# Shaping a minibinder against a GUN4 domain protein

Our target is a GUN4 domain-containing protein from the cyanobacterial group Oscillatoriophycideae, and our sequence may cover just one domain of it. The binding site spans helices and loops, where aromatic and aliphatic side chains lie alongside arginines, lysines and glutamates.

Here is the target: MKNYENLHDLLAAGKWKEADQETVNSMLKVAKREKEGWFRVEDIDNFPCEDLRTIDQLWVKYSNGKFGFSVQKQIFISLGGTKKYNKKVWEAFGDKVGWRQEGKWLWYDDLTFSLDAHYTGHLPGRSIFGRERPRSFSIPEFLSLITNFSPVAQRLVDCSI

And here is our starting binder, 63 residues with three helices: QSLMSLIYELERLYDQNPKKAQRVFDRAAARYRAEGGDLEDMDEQQKIAFLQQFMEMYRAAPN

Predicted complex (target, then binder):
């Protein structure tokens, strides 16, 4: 709980973009990946359940059930999401949570960091998948793009969240 | 060879030698784009093929 005091305060104050960035920072610290600045699939597969639960509960609580990894997981599973990548499922997920609009993936800064967002599950955003979409990919950005939400969804299932 | 095993191997190579891995990746990405590919719009088989080519190029490249 002490490790999440800043995240708590940001969510309680409705500072959604800062809270999204703090979520990634907190997860990197827990995973001991601060130096690397990115997650391997194994870091997500082994992410401590209590930390993941705490992060999700904070998002769900302060968004009145609109945002959170668990909200995103339910949408992903309802669309047929599994461990196996499926482009149609991923695009449908993006459309449903509002990360994709008019057939195009939004830039991170173009997301709606507000409770007024039209999409359930809109946040946490793509901050786990990188903060930008440059023309030249770093390997972590590419890995984030091609693994998408599947590892996070599976970890939530494994943690009973 | 599955997509996930190729992903794990890319992660391992990047952790072990990020400069070489990124250099080879940039060349593989440039080749893929020159052939008309779009790294942001790949299906599973395209991902597998791209990563297999990366691994071949990585093994051939100097450290």
């Amino acid at each position: 709980m002490k490790n999440y005091e800043n995240l708590h305060d940001l969510l309680a104050a409705g500072k959604w973009k800062e809270a999204d960035q703090e979520t990634v920072n907190s997860m990197l610290k827990v995973a001991k990946r601060e130096k690397e600045g990115w997650f391997r699939v194994e870091d997500i597969d082994n992410f401590p359940c209590e930390d993941l639960r705490t992060i999700d509960q904070l998002w769900v609580k302060y968004s009145n059930g609109k945002f959170g990894f668990s909200v995103q997981k339910q949408i992903f599973i309802s669309l047929g999401g599994t461990k196996k990548y499926n482009k149609k499922v991923w695009e449908a997920f993006g459309d449903k949570v509002g990360w994709r609009q008019e057939g195009k993936w939004l830039w991170y800064d173009d997301l709606t960091f507000s409770l007024d967002a039209h999409y359930t599950g809109h946040l946490p955003g793509r901050s786990i998948f990188g903060r930008e979409r440059p023309r030249s990919f770093s390997i972590p950005e590419f890995l984030s793009l091609i693994t998408n939400f599947s590892p996070v969804a599976q970890r939530l299932v494994d943690c009973s969240i | 060879q599955s997509l996930m095993s190729l992903i794990y191997e890319l992660e391992r190579l990047y952790d072990q030698n990020p400069k070489k891995a990124q250099r080879v990746f940039d060349r593989a990405a440039a080749r893929y784009r020159a052939e008309g590919g779009d790294l942001e719009d790949m299906d599973e088989q395209q991902k597998i093929a791209f990563l297999q080519q990366f691994m071949e190029m990585y093994r051939a490249a100097p450290n």

Everything said here about structure and binding comes from a model's predictions, with no laboratory measurement behind it.

The binder's first helix lies against target Trp38, Val41 and Leu143. Its second helix and the following loop meet the region around target Phe137, and its third helix reaches target Tyr85 and Ile146. In each round, a script makes one mutation in the binder, and we compare the result with the parent sequence, the best design up to that point.

## Round 1: Tyr14→Trp

We begin in the first helix with Tyr14→Trp, and predicted affinity falls sharply. Tyrosine rests against target Trp38, Ile139 and Pro140, and so does tryptophan. Perhaps the larger ring fits less comfortably, but the contacts don't explain the loss. We keep tyrosine.

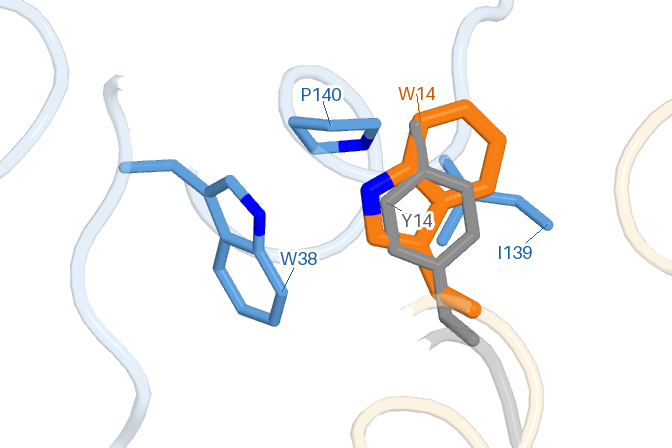
Tyr14→Trp, with the old side chain in gray, the new one in orange, and target Trp38, Ile139 and Pro140 in blue. Throughout, dashed lines are the polar contacts of just the one model drawn; the discussion ignores those that don't recur across predictions.

## Round 2: Ala21→Ser

With Ala21→Ser, in the second helix, predicted affinity rises. Either residue only grazes target Ile139, and the added hydroxyl has no evident partner, so the reason remains open. Ser21 joins the parent sequence.

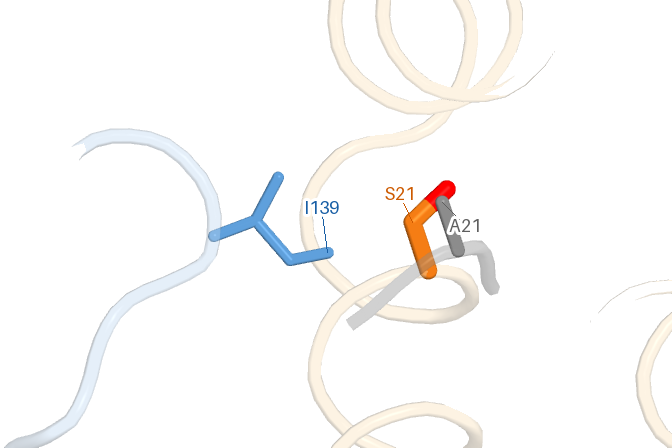
Ala21→Ser beside target Ile139.

## Round 3: Glu11→Leu

Glu11→Leu, in the first helix, is predicted to be severely damaging. Notice how much glutamate does: it lies against target Trp38, Arg40 and Leu143 while hydrogen bonding to the backbone of target Val41. Leucine's side chain cannot form that bond, which may be the problem, although the mutant cannot be placed reliably on the target. Glu11 stays.

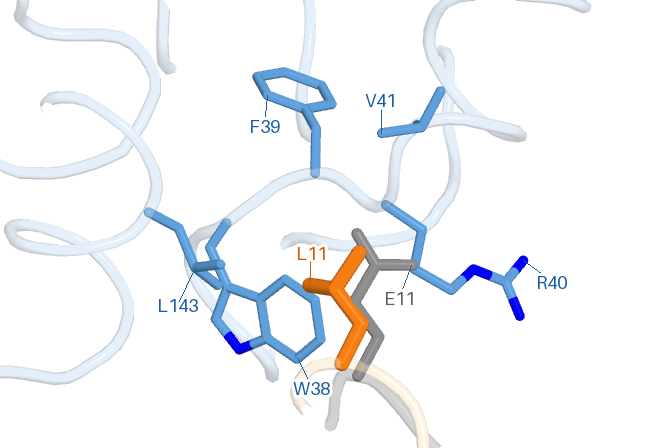
Glu11→Leu among target Trp38, Arg40, Val41 and Leu143.

## Round 4: Glu11→Val

At the same position, Glu11→Val makes predicted affinity fall steeply. Again there is no trustworthy bound structure to inspect. Valine has no polar group to offer the backbone of target Val41, and its branched shape suits helices poorly, so either could contribute. The parent sequence is unchanged.

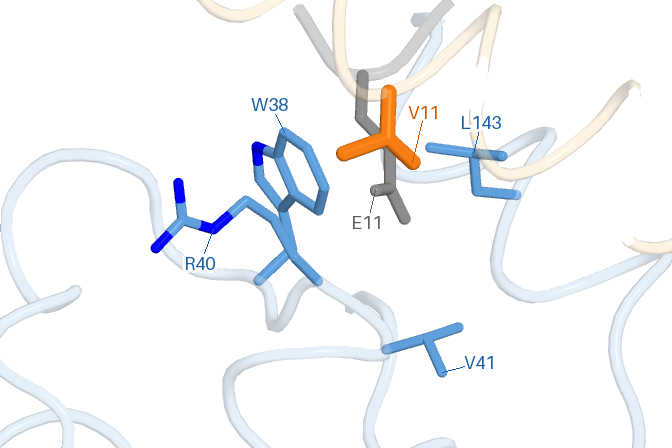
Glu11→Val with target Trp38, Arg40, Val41 and Leu143.

## Round 5: Phe50→Asp

Over in the third helix, Phe50→Asp is predicted to be highly damaging. Phenylalanine leans on target Phe142, whereas aspartate finds no lasting partner. Binder Gln22 and Lys47 also lose their hydrogen bonds to the backbones of target Phe137 and Ile146, respectively. A charge in this hydrophobic spot probably unsettles the wider interface, and we retain Phe50.

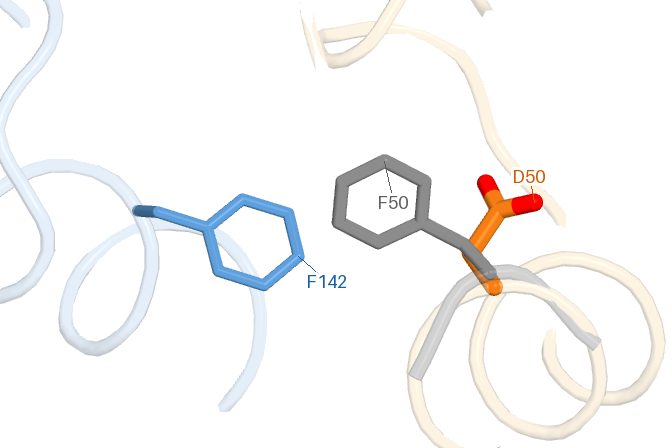
Phe50→Asp next to target Phe142.

## Round 6: Gln22→Thr

Gln22→Thr, in the second helix, is predicted to be tolerated, with little change either way. Glutamine hydrogen bonds to the backbones of target Phe137 and Ile139 and touches target Ser138, while threonine merely brushes Ile139. Those bonds apparently matter less than we might guess. Without a gain, the parent sequence keeps Gln22.

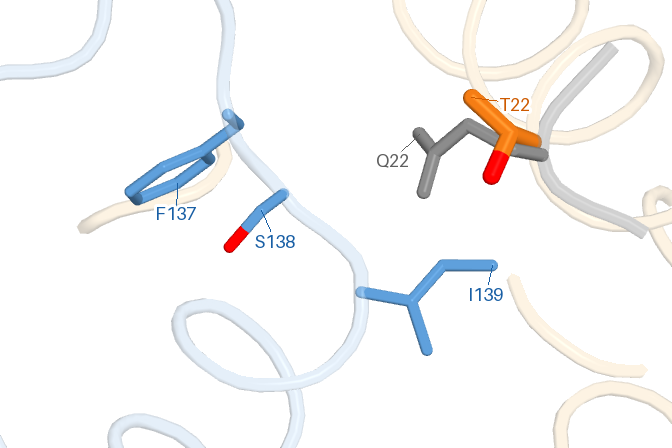
Gln22→Thr alongside target Phe137, Ser138 and Ile139.

## Round 7: Asp15→Gln

Predicted affinity falls a long way with Asp15→Gln, in the first helix. Aspartate forms salt bridges with target Arg33 and Arg40, but neutral glutamine only skims target Arg33 and Glu36. Binder Glu11 picks up a salt bridge to target Arg33 and loses its bond to target Val41, while contacts with target Thr147 and Tyr85 also slip. The missing charge is the likely cause, and Asp15 remains.

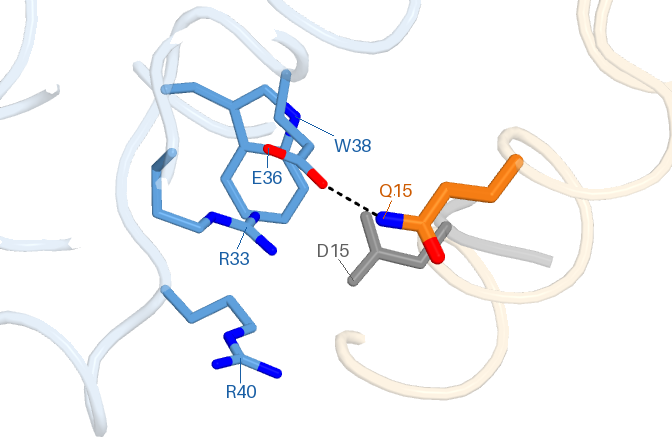
Asp15→Gln near target Arg33, Glu36, Trp38 and Arg40.

## Round 8: Glu11→Phe

Now comes Glu11→Phe, which is predicted to be very damaging and is set aside. Its bound arrangement is too uncertain to read contacts from. Leucine, valine and phenylalanine differ in size yet fare alike, suggesting that what they lack is glutamate's polar end, which bonds to target Val41 near the positive target Arg40.

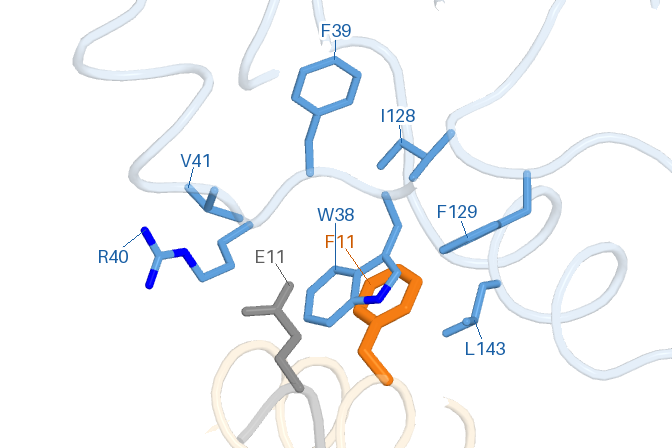
Glu11→Phe amid target Trp38, Arg40, Val41, Phe129 and Leu143.

## Round 9: Met42→Phe

In the loop before the third helix, Met42→Phe leaves predicted affinity about level. Methionine touches target Phe142, and the ring keeps that contact while reaching target Ile146. Meanwhile, binder Lys47 loses its hydrogen bond to the backbone of that same isoleucine. Gain and loss may cancel, and we stay with Met42.

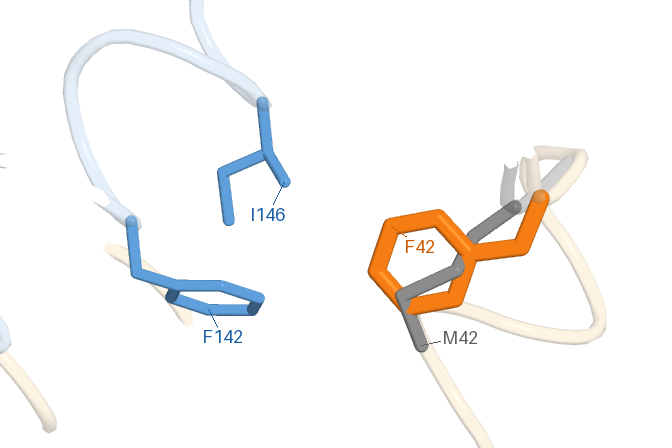
Met42→Phe with target Phe142 and Ile146.

## Round 10: Gln22→Phe

With Gln22→Phe, predicted affinity falls. The hydrogen bonds to the target backbone give way to a faint contact with target Ile139, although binder Lys47 gains a bond to target Tyr85. Remember that threonine gives up the same bonds at no evident cost, so the ring's bulk may be the trouble. Gln22 stays.

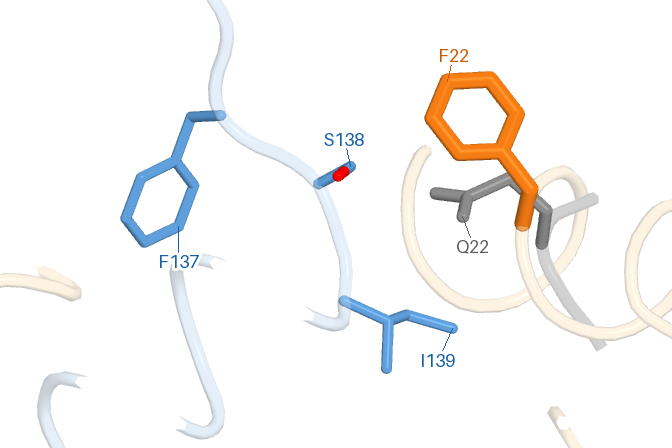
Gln22→Phe beside target Phe137, Ser138 and Ile139.

## Round 11: Asp15→Ile

Asp15→Ile is predicted to be strongly damaging. The salt bridges to target Arg33 and Arg40 vanish, leaving a glancing contact with target Trp38. Since polar glutamine and hydrophobic isoleucine both do badly, we can infer that the negative charge matters. The parent sequence keeps its aspartate.

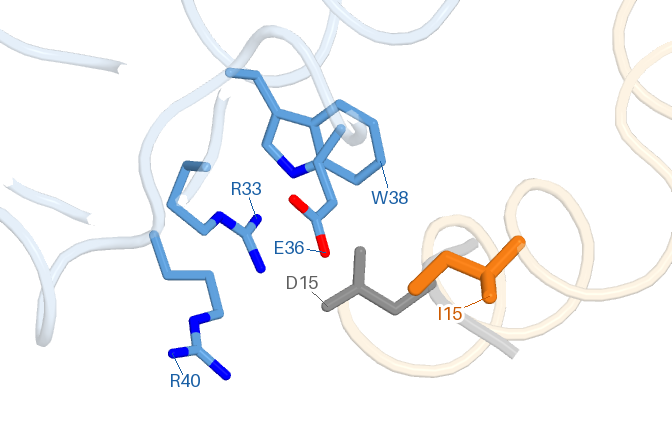
Asp15→Ile with target Arg33, Glu36, Trp38 and Arg40.

## Round 12: Glu40→Asp

Back in the loop, Glu40→Asp makes predicted affinity rise. Glutamate lies against target Phe137 and Leu145; aspartate keeps the Phe137 contact and forms a salt bridge with target Arg131. The shorter side chain seems to position the same charge better. Elsewhere, binder Lys47 moves its hydrogen bond from target Ile146 to target Tyr85, and binder Asp15 comes near the like charge of target Glu36. We carry Asp40 forward with Ser21.

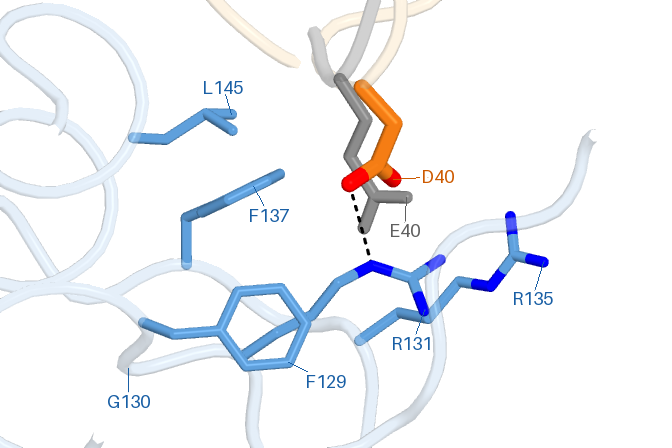
Glu40→Asp among target Arg131, Arg135, Phe137 and Leu145.

## Round 13: Ser21→Asp

Ser21→Asp brings a large fall in predicted affinity. Serine hardly reaches target Ile139, whereas aspartate presses against it, and binder Asp40 loses contact with target Phe137. A charge beside a hydrophobic side chain plausibly carries a cost that alanine and serine avoid. We hold on to Ser21.

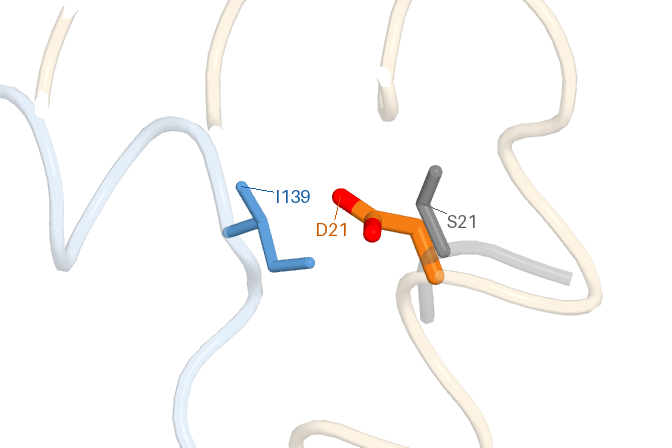
Ser21→Asp next to target Ile139.

## Round 14: Asp41→His

The loop mutation Asp41→His is predicted to be severely damaging. Aspartate forms a salt bridge with target Lys87, despite sitting near the negative target Glu91. Histidine still touches that lysine but loses the bridge, and binder Lys47 loses its bond to target Tyr85. The attraction apparently outweighs the nearby repulsion, and Asp41 is retained.

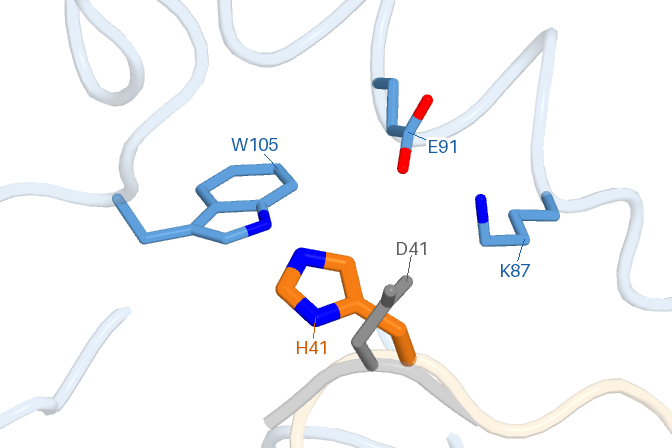
Asp41→His with target Lys87, Glu91 and Trp105.

## Round 15: Gln22→Asn

With Gln22→Asn, predicted affinity falls heavily. The shorter amide loses glutamine's hydrogen bonds and scarcely meets target Ile139, while binder Lys47 regains its bond to target Ile146. Threonine, in an earlier parent sequence, loses the same contacts without this penalty, so contacts alone cannot account for it. We keep glutamine.

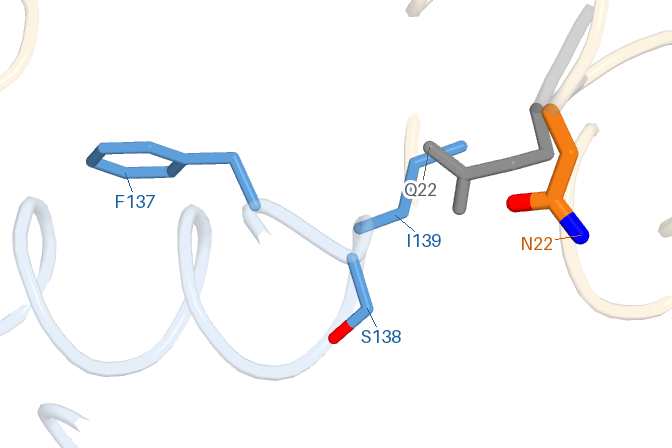
Gln22→Asn near target Phe137, Ser138 and Ile139.

## Round 16: Leu39→Ser

Leu39→Ser, in the loop, is predicted to be very damaging. Leucine spans target Phe137 and Phe142, but serine reaches only the former. Binder Asp40 also loses touch with target Phe137, and a new contact between binder Leu51 and target Phe142 evidently fails to compensate. These rings probably need a larger hydrophobic partner, and Leu39 stays.

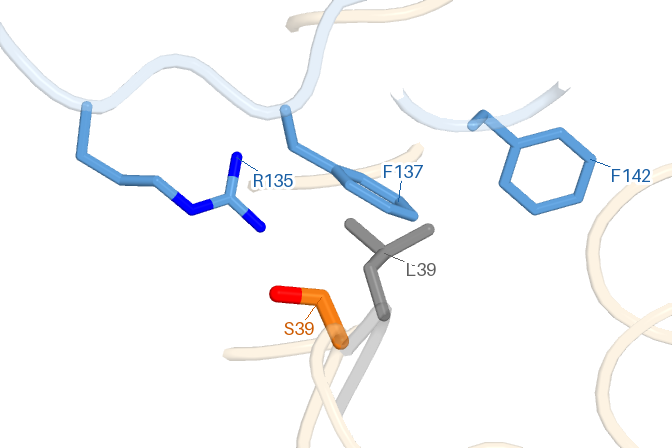
Leu39→Ser alongside target Arg135, Phe137 and Phe142.

## Round 17: Lys47→Ile

Predicted affinity rises with Lys47→Ile, in the third helix. Both side chains rest against target Tyr85 and Ile146, though isoleucine gives up lysine's hydrogen bond to the tyrosine. That tyrosine now meets binder Leu3 and bonds to the backbone of binder Met42, while binder Leu10 loses contact with target Phe142. An uncharged, hydrophobic residue may suit this patch better, and Ile47 enters the parent sequence.

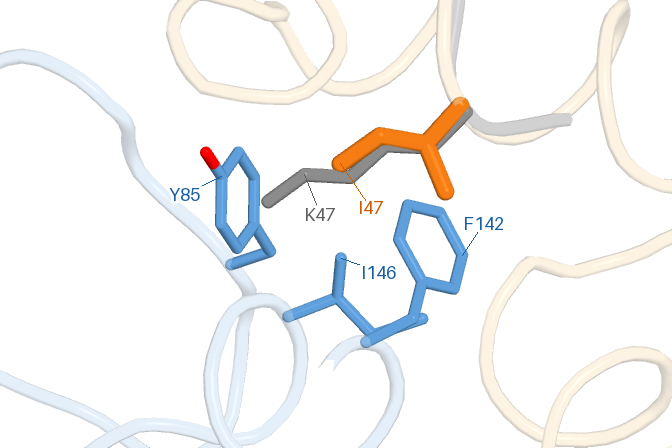
Lys47→Ile with target Tyr85, Phe142 and Ile146.

## Round 18: Tyr8→Ala

In the first helix, Tyr8→Ala is predicted to be tolerated, with essentially no change. Tyrosine touches target Val41, while alanine makes no consistent contact, so the ring seems to contribute little. The parent sequence keeps Tyr8.

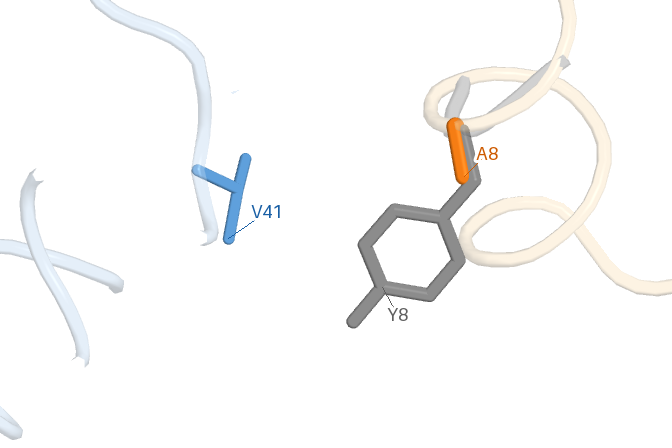
Tyr8→Ala beside target Val41.

## What this target wants from a binder

The best design overall is: QSLMSLIYELERLYDQNPKKSQRVFDRAAARYRAEGGDLDDMDEQQIIAFLQQFMEMYRAAPN

It carries Ala21→Ser, Glu40→Asp and Lys47→Ile. Its predicted affinity is far above that of the starting binder, and its interface is modelled with confidence.

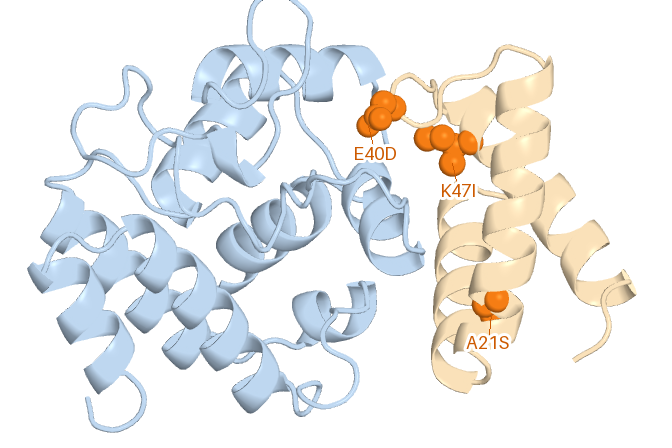
The whole final complex, with the target in pale blue, the binder in pale orange, and side chains that differ from the start as orange spheres.

So what do the predictions favor? First, they favor hydrophobic cover for the target's hydrophobic surface: binder Leu39 across target Phe137 and Phe142, binder Phe50 on target Phe142, and binder Ile47 against target Tyr85 and Ile146. Beside target Trp38, they prefer binder Tyr14 to tryptophan. Binder Ile7, Leu10 and Phe25 add to this cover, although no round tests them.

Second, they favor well-placed acidic side chains. Binder Glu11 bonds to the backbone of target Val41, binder Asp15 pairs with target Arg33 and Arg40, and binder Asp41 pairs with target Lys87. Binder Asp40, preferred to the longer glutamate, reaches target Arg131 and Arg135 in the final model.

Near target Ile139, they favor a small, neutral serine at binder position 21, and glutamine or threonine at 22. There is some freedom at binder positions 8 and 42, where alanine and phenylalanine, respectively, are predicted to be tolerated.

As for what to avoid, the predictions warn against removing the binder's negative charge at 11, 15 or 41, introducing one at 21 or 50, shrinking Leu39 to serine, and placing phenylalanine or asparagine at 22.